Q: The target is the DNA repair protein RadC from Lentisphaera, possibly a single domain of it.

Target sequence: MIEFETLNVEQGVRYTNDNLDLYKTILVSFYEDYKDAFIKLTQLSNNDLESCHILAHSLKGTTAIIGSEQLPPLFYAIETAAKENSTELATCIEAVKEPFSAMINELKAKGFSE

Starting antibody Fv: VH: QVQLQQSGAELVKPGASVKLSCKASGYDFFLPRFYWVKQRPGQGLEWIGEIHLLFEETNFNEKFKSKATLTVDKSSSTAYMQLSSLTSEDSAVYYCTRGYILQYWGQGTLVTVSA VL: DIQMTQSPASLSVSVGETVTITCRASENIKDFLAWYQQKQGKSPQLLVYAASSLADGVPSRFSGSGSGTQYSLKINSLQSEDFGSYYCQHKSSKSLTFGGGTKLEIK

Structure prediction before any mutation:
Amino acid sequence: MIEFETLNVEQGVRYTNDNLDLYKTILVSFYEDYKDAFIKLTQLSNNDLESCHILAHSLKGTTAIIGSEQLPPLFYAIETAAKENSTELATCIEAVKEPFSAMINELKAKGFSE
Amino acid sequence: QVQLQQSGAELVKPGASVKLSCKASGYDFFLPRFYWVKQRPGQGLEWIGEIHLLFEETNFNEKFKSKATLTVDKSSSTAYMQLSSLTSEDSAVYYCTRGYILQYWGQGTLVTVSA
Amino acid sequence: DIQMTQSPASLSVSVGETVTITCRASENIKDFLAWYQQKQGKSPQLLVYAASSLADGVPSRFSGSGSGTQYSLKINSLQSEDFGSYYCQHKSSKSLTFGGGTKLEIK
Repeated sequence: MIEFETLNVEQGVRYTNDNLDLYKTILVSFYEDYKDAFIKLTQLSNNDLESCHILAHSLKGTTAIIGSEQLPPLFYAIETAAKENSTELATCIEAVKEPFSAMINELKAKGFSE
Repeated sequence: QVQLQQSGAELVKPGASVKLSCKASGYDFFLPRFYWVKQRPGQGLEWIGEIHLLFEETNFNEKFKSKATLTVDKSSSTAYMQLSSLTSEDSAVYYCTRGYILQYWGQGTLVTVSA
Repeated sequence: DIQMTQSPASLSVSVGETVTITCRASENIKDFLAWYQQKQGKSPQLLVYAASSLADGVPSRFSGSGSGTQYSLKINSLQSEDFGSYYCQHKSSKSLTFGGGTKLEIK
């Protein structure tokens, strides 16, 4: 059984109908698709709020599916702040930086960066 | 479930350009990449390139880098591929595909280049 | 770039027979290999991913195996709906590569 500090693997595998091979494939795809997402989110927050909202929505869903417990509520806050053009958007984005980086680094360290 | 609807068949002259589309059903941000694949009549599958819906970043098979241009419309979840300077070698069926394991395929668009 | 060599290019077989199609990668691809079926005039359909995992809805007469650089797709007790073309496929961060294909025809 693979183990993570940043992911609830049991929950993530359950979303794949208990298919561990599919779960591992999804982790590799997530890393490839979203490893730079924090940088992109920050750029979009300054340039294109609609796209910022869309990206935050996607990250809320995809991090939940892979088993993050910490990240989905943080991306939900970003999604809401972007949609409402809230002055709190920058603060919400800053709050996700360290936990997102920790998960991405753990994915890489455990061999899911391939 | 995820569905990919591609634009209709094209009959075009050599030297022209054509723009093909691939629309994803629903709002599916879990599958951010659209991949494009070429298949000439009676021949195999050949990867052209891919585009990230959200980042709009592309990656190409070097063979197609000067032939194909990939764009997306995020609001409609639609990917586009423009093929330029068409020759008879470009006559093929073009597929879009998506998924963690490329499990979702469009129905294909036939492009016929004829004088 | 990784090259995928698929064999045989074509096969003429009867319903009920067992067939094996092979795919050789130019380097170790660590089981990141898929198999697709394409019936004439239709889009490819995923059969196997991660070398040996069956996609949803695929009959159990299909099986994938192999590791490293050598992979196989086996079809036990061939059915009439199994005729068509088969492709192996590998995806890396840099490229997506298909094997040359195997056309499975009625003997």

A: Every structure and binding outcome here comes from computation rather than experiment.

Q: Numbering sequentially along the heavy chain (HC) and light chain (LC), what happens with threonine in place of HC Phe29 and tyrosine in place of HC Phe30?

A: Computed binding goes down. HC Phe29 lies against target Ile54, His57 and Ser58, with backbone hydrogen bonds to Tyr34 and Ser58, and threonine keeps none of this. HC Phe30 covers target Gly61, Thr62 and Ile65, whereas tyrosine only grazes the surface. Either loss could be responsible.

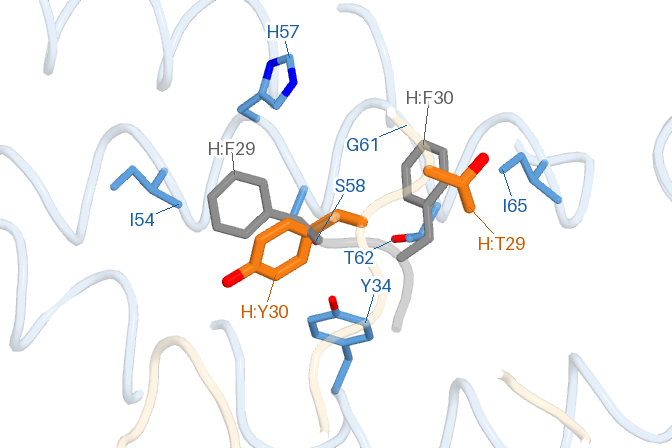
Threonine in place of HC Phe29 and tyrosine in place of HC Phe30, with old side chains gray, new ones orange and target residues, including Ser58 and Thr62, blue. Each close-up shows one of several predicted models, with close polar atoms joined by dashes; the text goes by what most predictions agree on, which may be fewer bonds.

Q: What about glycine in place of HC Tyr27, glutamine in place of HC Arg33 and leucine in place of HC Ile101?

A: These are predicted to impair binding severely. Originally, HC Tyr27 meets target His57, HC Ile101 meets target Thr25, and HC Arg33 forms salt bridges with target Glu32 and Asp33. Losing that positive charge is a plausible cause, but the mutant cannot be placed reliably, so its contacts are unknown.

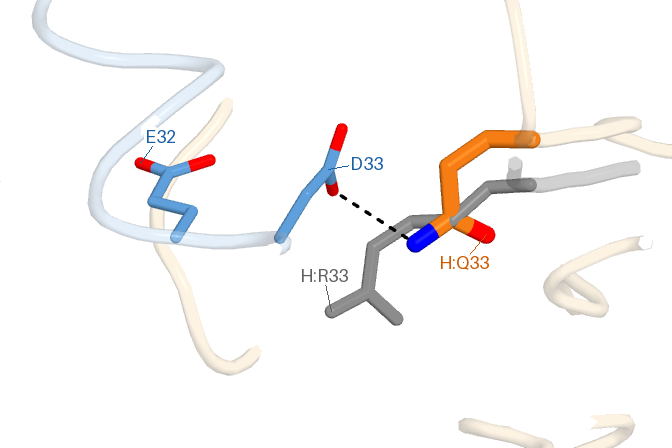
Glutamine in place of HC Arg33, with target Glu32 and Asp33.

Q: And tryptophan in place of HC Tyr27?

A: Computed binding is about the same. The larger ring keeps target His57 and also reaches Ile54, without evident benefit. The starting design remains the running best.

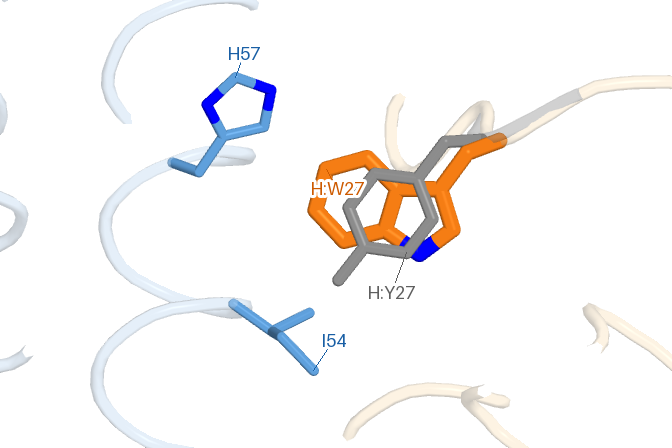
Tryptophan in place of HC Tyr27, with target Ile54 and His57.

Q: How does asparagine in place of both HC Phe29 and HC Phe30 fare, with lysine in place of HC Ile101?

A: This is expected to be a weaker binder. The small polar asparagines retain only contact around target Ser58 and Thr62, probably a poor substitute for aromatic packing. HC Lys101 meets target Leu22 instead of Thr25. Target Glu32 gains a salt bridge with LC Lys91 but also lies near the like-charged HC Glu50.

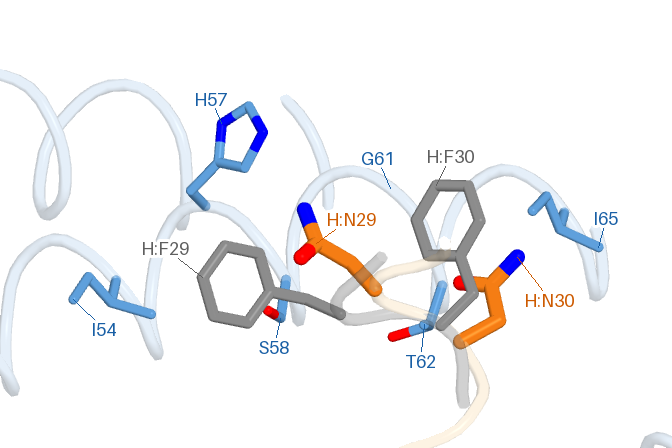
Asparagine in place of HC Phe29 and HC Phe30, with target His57, Ser58, Thr62 and Ile65.

Q: What does alanine in place of HC Leu53 do?

A: It is predicted to improve binding and joins the running best. Neither residue holds a contact with the target, although HC Phe29 now reaches target Ile65. A smaller side chain may let the neighbouring loops settle differently, but the contacts offer no direct explanation.

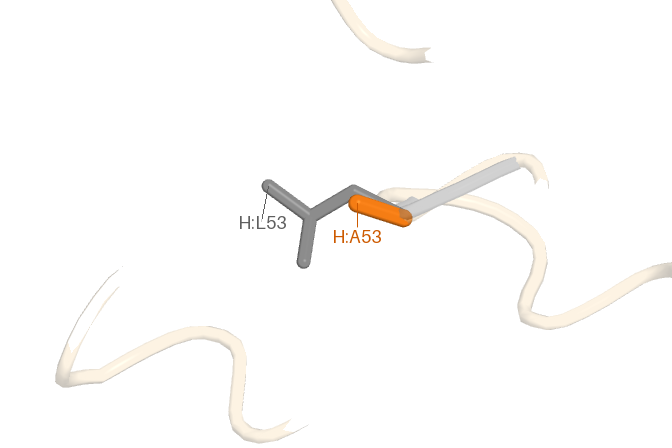
Alanine in place of HC Leu53, with no target residue near enough to show.

Q: What follows from glycine in place of HC Tyr27, alanine in place of HC Tyr100 and threonine in place of LC Ser93?

A: Computed binding goes up, and all three mutations carry forward. HC Tyr27 is already disengaged, as is its replacement. HC Ala100 loses packing against target Ser29 but keeps the backbone hydrogen bond to it and the contact with Ile26. LC Thr93 rests against target Glu32, which serine only brushes, and HC Pro32 gains contact with target Tyr34. No single mutation can take the credit.

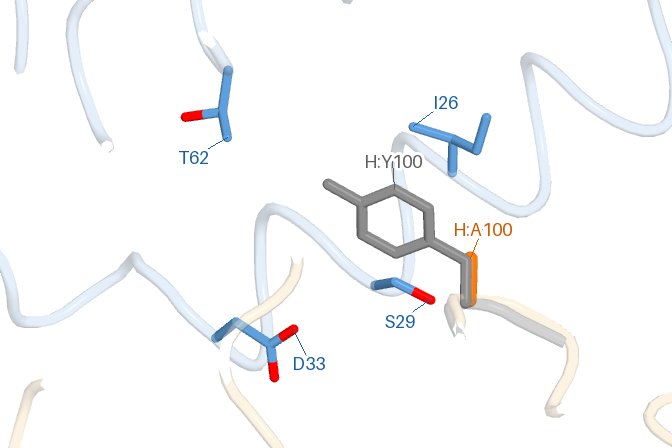
Alanine in place of HC Tyr100, with target Ile26 and Ser29.

Q: How about asparagine in place of HC Phe29 and valine in place of HC Phe55?

A: The pair is expected to hurt badly, and the model gives no trustworthy bound arrangement. In the running best, HC Phe29 has no lasting contact, while HC Phe55 sits against target Ala37, Lys40 and Leu55. Valine may be too small to cover that patch, though its effect is not isolated.

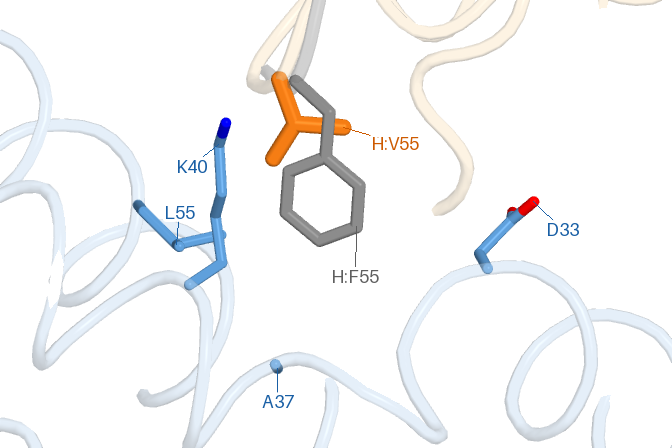
Valine in place of HC Phe55, with target Ala37, Lys40 and Leu55.

Q: And histidine in place of both HC Asp28 and LC Ser92, with tyrosine in place of HC Phe29?

A: Predicted binding hardly moves, so the running best stands. HC Tyr29 gains a backbone hydrogen bond to target Tyr34 and packing against His57 and Ser58. Neither histidine engages the target, and the faint contact between LC Ser92 and target Glu32 disappears.

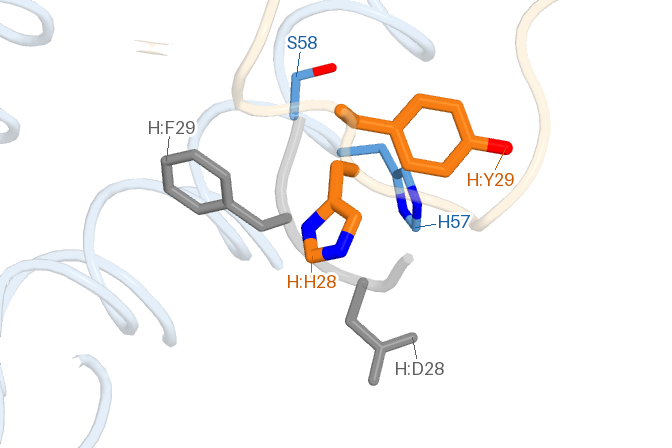
Tyrosine in place of HC Phe29 and histidine in place of HC Asp28, with target His57 and Ser58 and the old binder overlaid on the new pose.

Q: What does glutamate in place of HC Gln103 do?

A: It is predicted to impair binding. The mutation adds a negative charge, but neither residue consistently touches the target, so the contacts leave this unexplained.

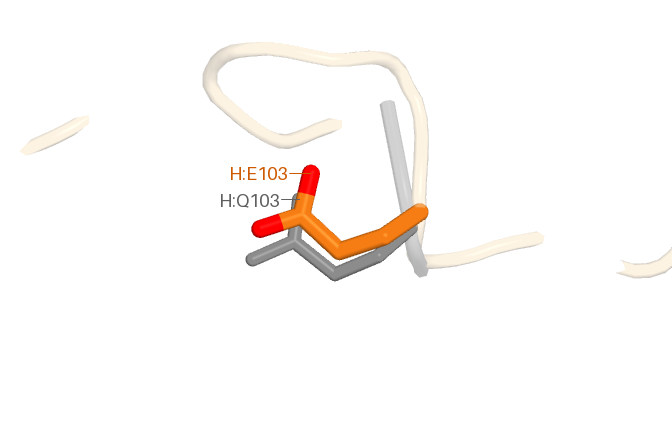
Glutamate in place of HC Gln103, with no target residue close enough to draw.

Q: What about leucine in place of HC Phe29, aspartate in place of HC Leu31 and lysine in place of LC Ser52?

A: Computed binding goes down sharply. None of the replaced residues has a stable contact, nor does the new leucine. HC Asp31 lands near target Asp33, and that repulsion may outweigh the new salt bridge between LC Lys52 and target Asp21.

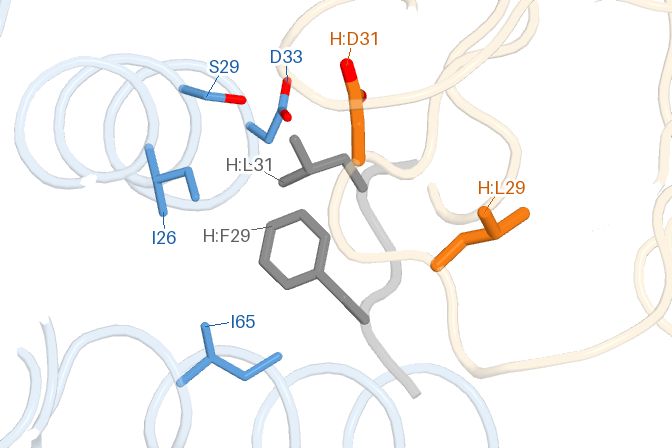
Leucine in place of HC Phe29 and aspartate in place of HC Leu31, with target Ser29, Asp33 and Ile65.

Q: How does a trial go with tyrosine in place of both HC Phe29 and HC Leu31, and histidine in place of HC Pro32?

A: A weaker binder is expected. HC Tyr29 skims target Ser58, HC Tyr31 gains target Ser29 and Asp33, and HC His32 hydrogen-bonds to target Asp33, Tyr34 and Ser58, where proline offers only packing. However, HC Leu54 loses target Tyr34 and HC Phe55 loses target Ala37, suggesting that the new bonds cost useful hydrophobic contact.

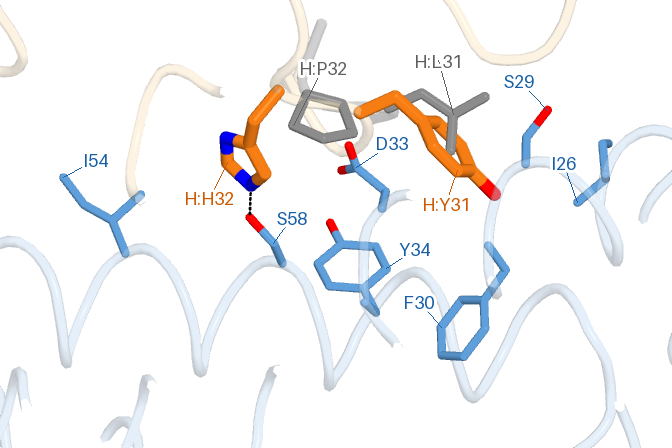
Histidine in place of HC Pro32 and tyrosine in place of HC Leu31, with target Ser29, Asp33, Tyr34 and Ser58.

Q: And aspartate in place of HC Glu57, with tyrosine in place of HC Ala100?

A: Together they are expected to hurt greatly. The salt bridge from HC Glu57 to target Lys40 vanishes, probably because aspartate is too short. HC Tyr100 lies against target Ile26 and Ser29 without alanine's backbone hydrogen bond. Despite some new contacts elsewhere, HC Pro32 and HC Leu54 both lose target Tyr34.

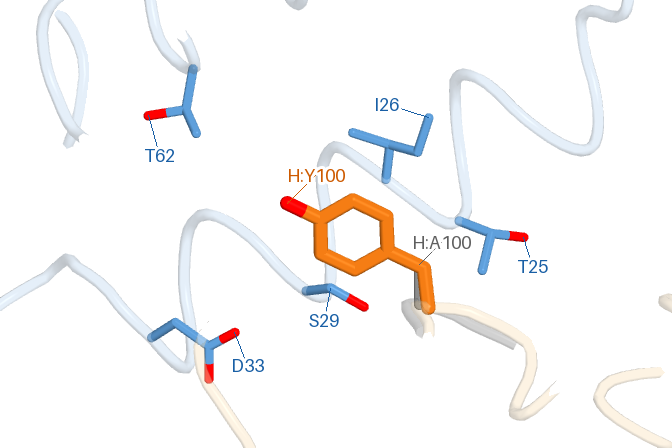
Tyrosine in place of HC Ala100, with target Ile26 and Ser29.

Q: What does lysine in place of HC Leu31 do?

A: Computed binding is essentially unchanged, and the mutation is not kept. Unlike leucine, lysine forms salt bridges with target Glu32 and Asp33 and a hydrogen bond to Ser29. The cost of stripping water from these charges may offset the gain.

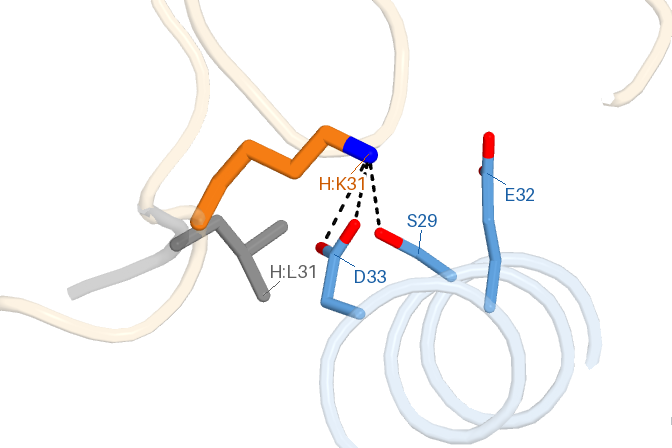
Lysine in place of HC Leu31, with target Ser29, Glu32 and Asp33.

Q: What about lysine in place of HC Leu31 together with tyrosine in place of HC Ala100?

A: This pair is expected to help and enters the running best. Lysine makes the same polar contacts, while tyrosine spans target Ile26, Ser29 and Ile65. HC Phe30 gains a backbone hydrogen bond to target Tyr34, and HC Arg33 a salt bridge with target Glu32, though HC Ile101 loses target Thr25. Since lysine alone is neutral and tyrosine fares poorly alongside HC Asp57, the benefit appears to depend on context.

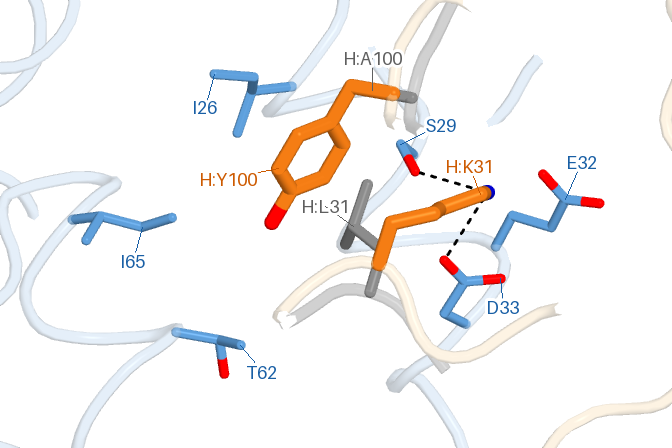
Lysine in place of HC Leu31 and tyrosine in place of HC Ala100, with target Ile26, Ser29, Glu32, Asp33 and Ile65.

Q: And tyrosine in place of HC Phe30, lysine in place of HC Tyr100 and isoleucine in place of LC Thr93?

A: This is expected to be a much weaker binder. HC Tyr30 touches target Thr62 and Ile65 but loses Tyr34 and Gly61. HC Lys100 trades target Ile26 and Ile65 for a salt bridge with Glu32, perhaps displacing HC Lys31, which loses its bonds to target Glu32 and Ser29. LC Ile93 has only glancing contact with target Glu32.

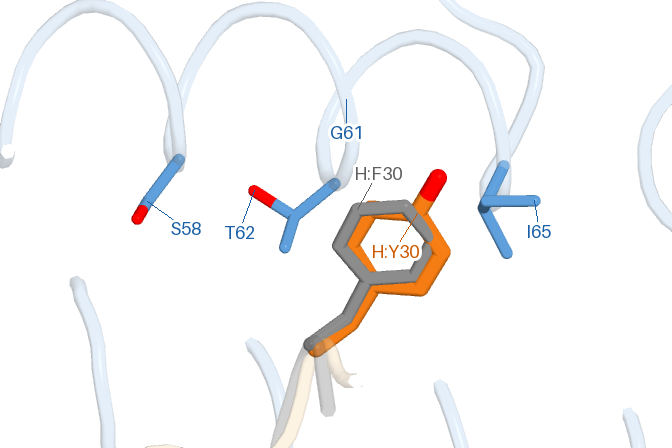
Tyrosine in place of HC Phe30, with target Gly61, Thr62 and Ile65.

Q: Which design is best overall?

A: It has glycine in place of HC Tyr27, lysine in place of HC Leu31, alanine in place of HC Leu53 and threonine in place of LC Ser93. Its interface is confidently modelled, and it is expected to be a far stronger binder than the start.

Final design: VH: QVQLQQSGAELVKPGASVKLSCKASGGDFFKPRFYWVKQRPGQGLEWIGEIHALFEETNFNEKFKSKATLTVDKSSSTAYMQLSSLTSEDSAVYYCTRGYILQYWGQGTLVTVSA VL: DIQMTQSPASLSVSVGETVTITCRASENIKDFLAWYQQKQGKSPQLLVYAASSLADGVPSRFSGSGSGTQYSLKINSLQSEDFGSYYCQHKSTKSLTFGGGTKLEIK

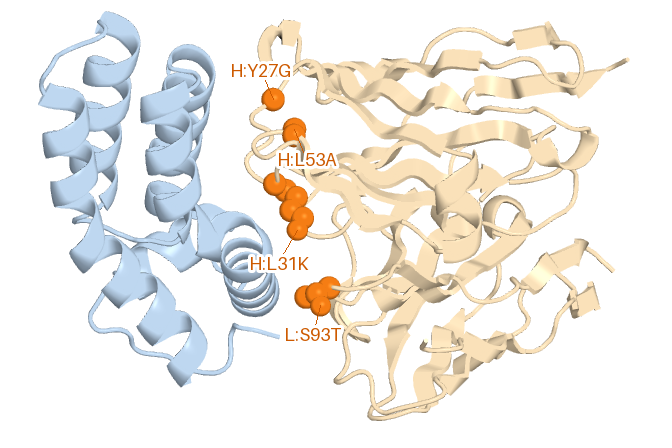
The whole final complex, with the target pale blue, the binder pale orange and side chains that differ from the start as orange spheres.

Q: What does this target want from a binder?

A: The predictions favor positive side chains at HC 31 and 33 facing target Glu32 and Asp33, and glutamate's reach at HC 57 for target Lys40. They favor hydrophobic packing from HC Phe30 on target Gly61 and Thr62, from HC Pro32, Leu54 and Phe55 around target Tyr34, Ala37 and Leu55, and, alongside HC Lys31, from HC Tyr100 on target Ile26 and Ile65. A small residue suits HC 53.

They disfavor glutamate at HC 103 and, judging only from combined mutations, an acid at HC 31, more polar residues at HC 30, and shorter side chains at HC 55 or 57. Extra contacts alone do not ensure better predicted binding, especially when existing packing is lost.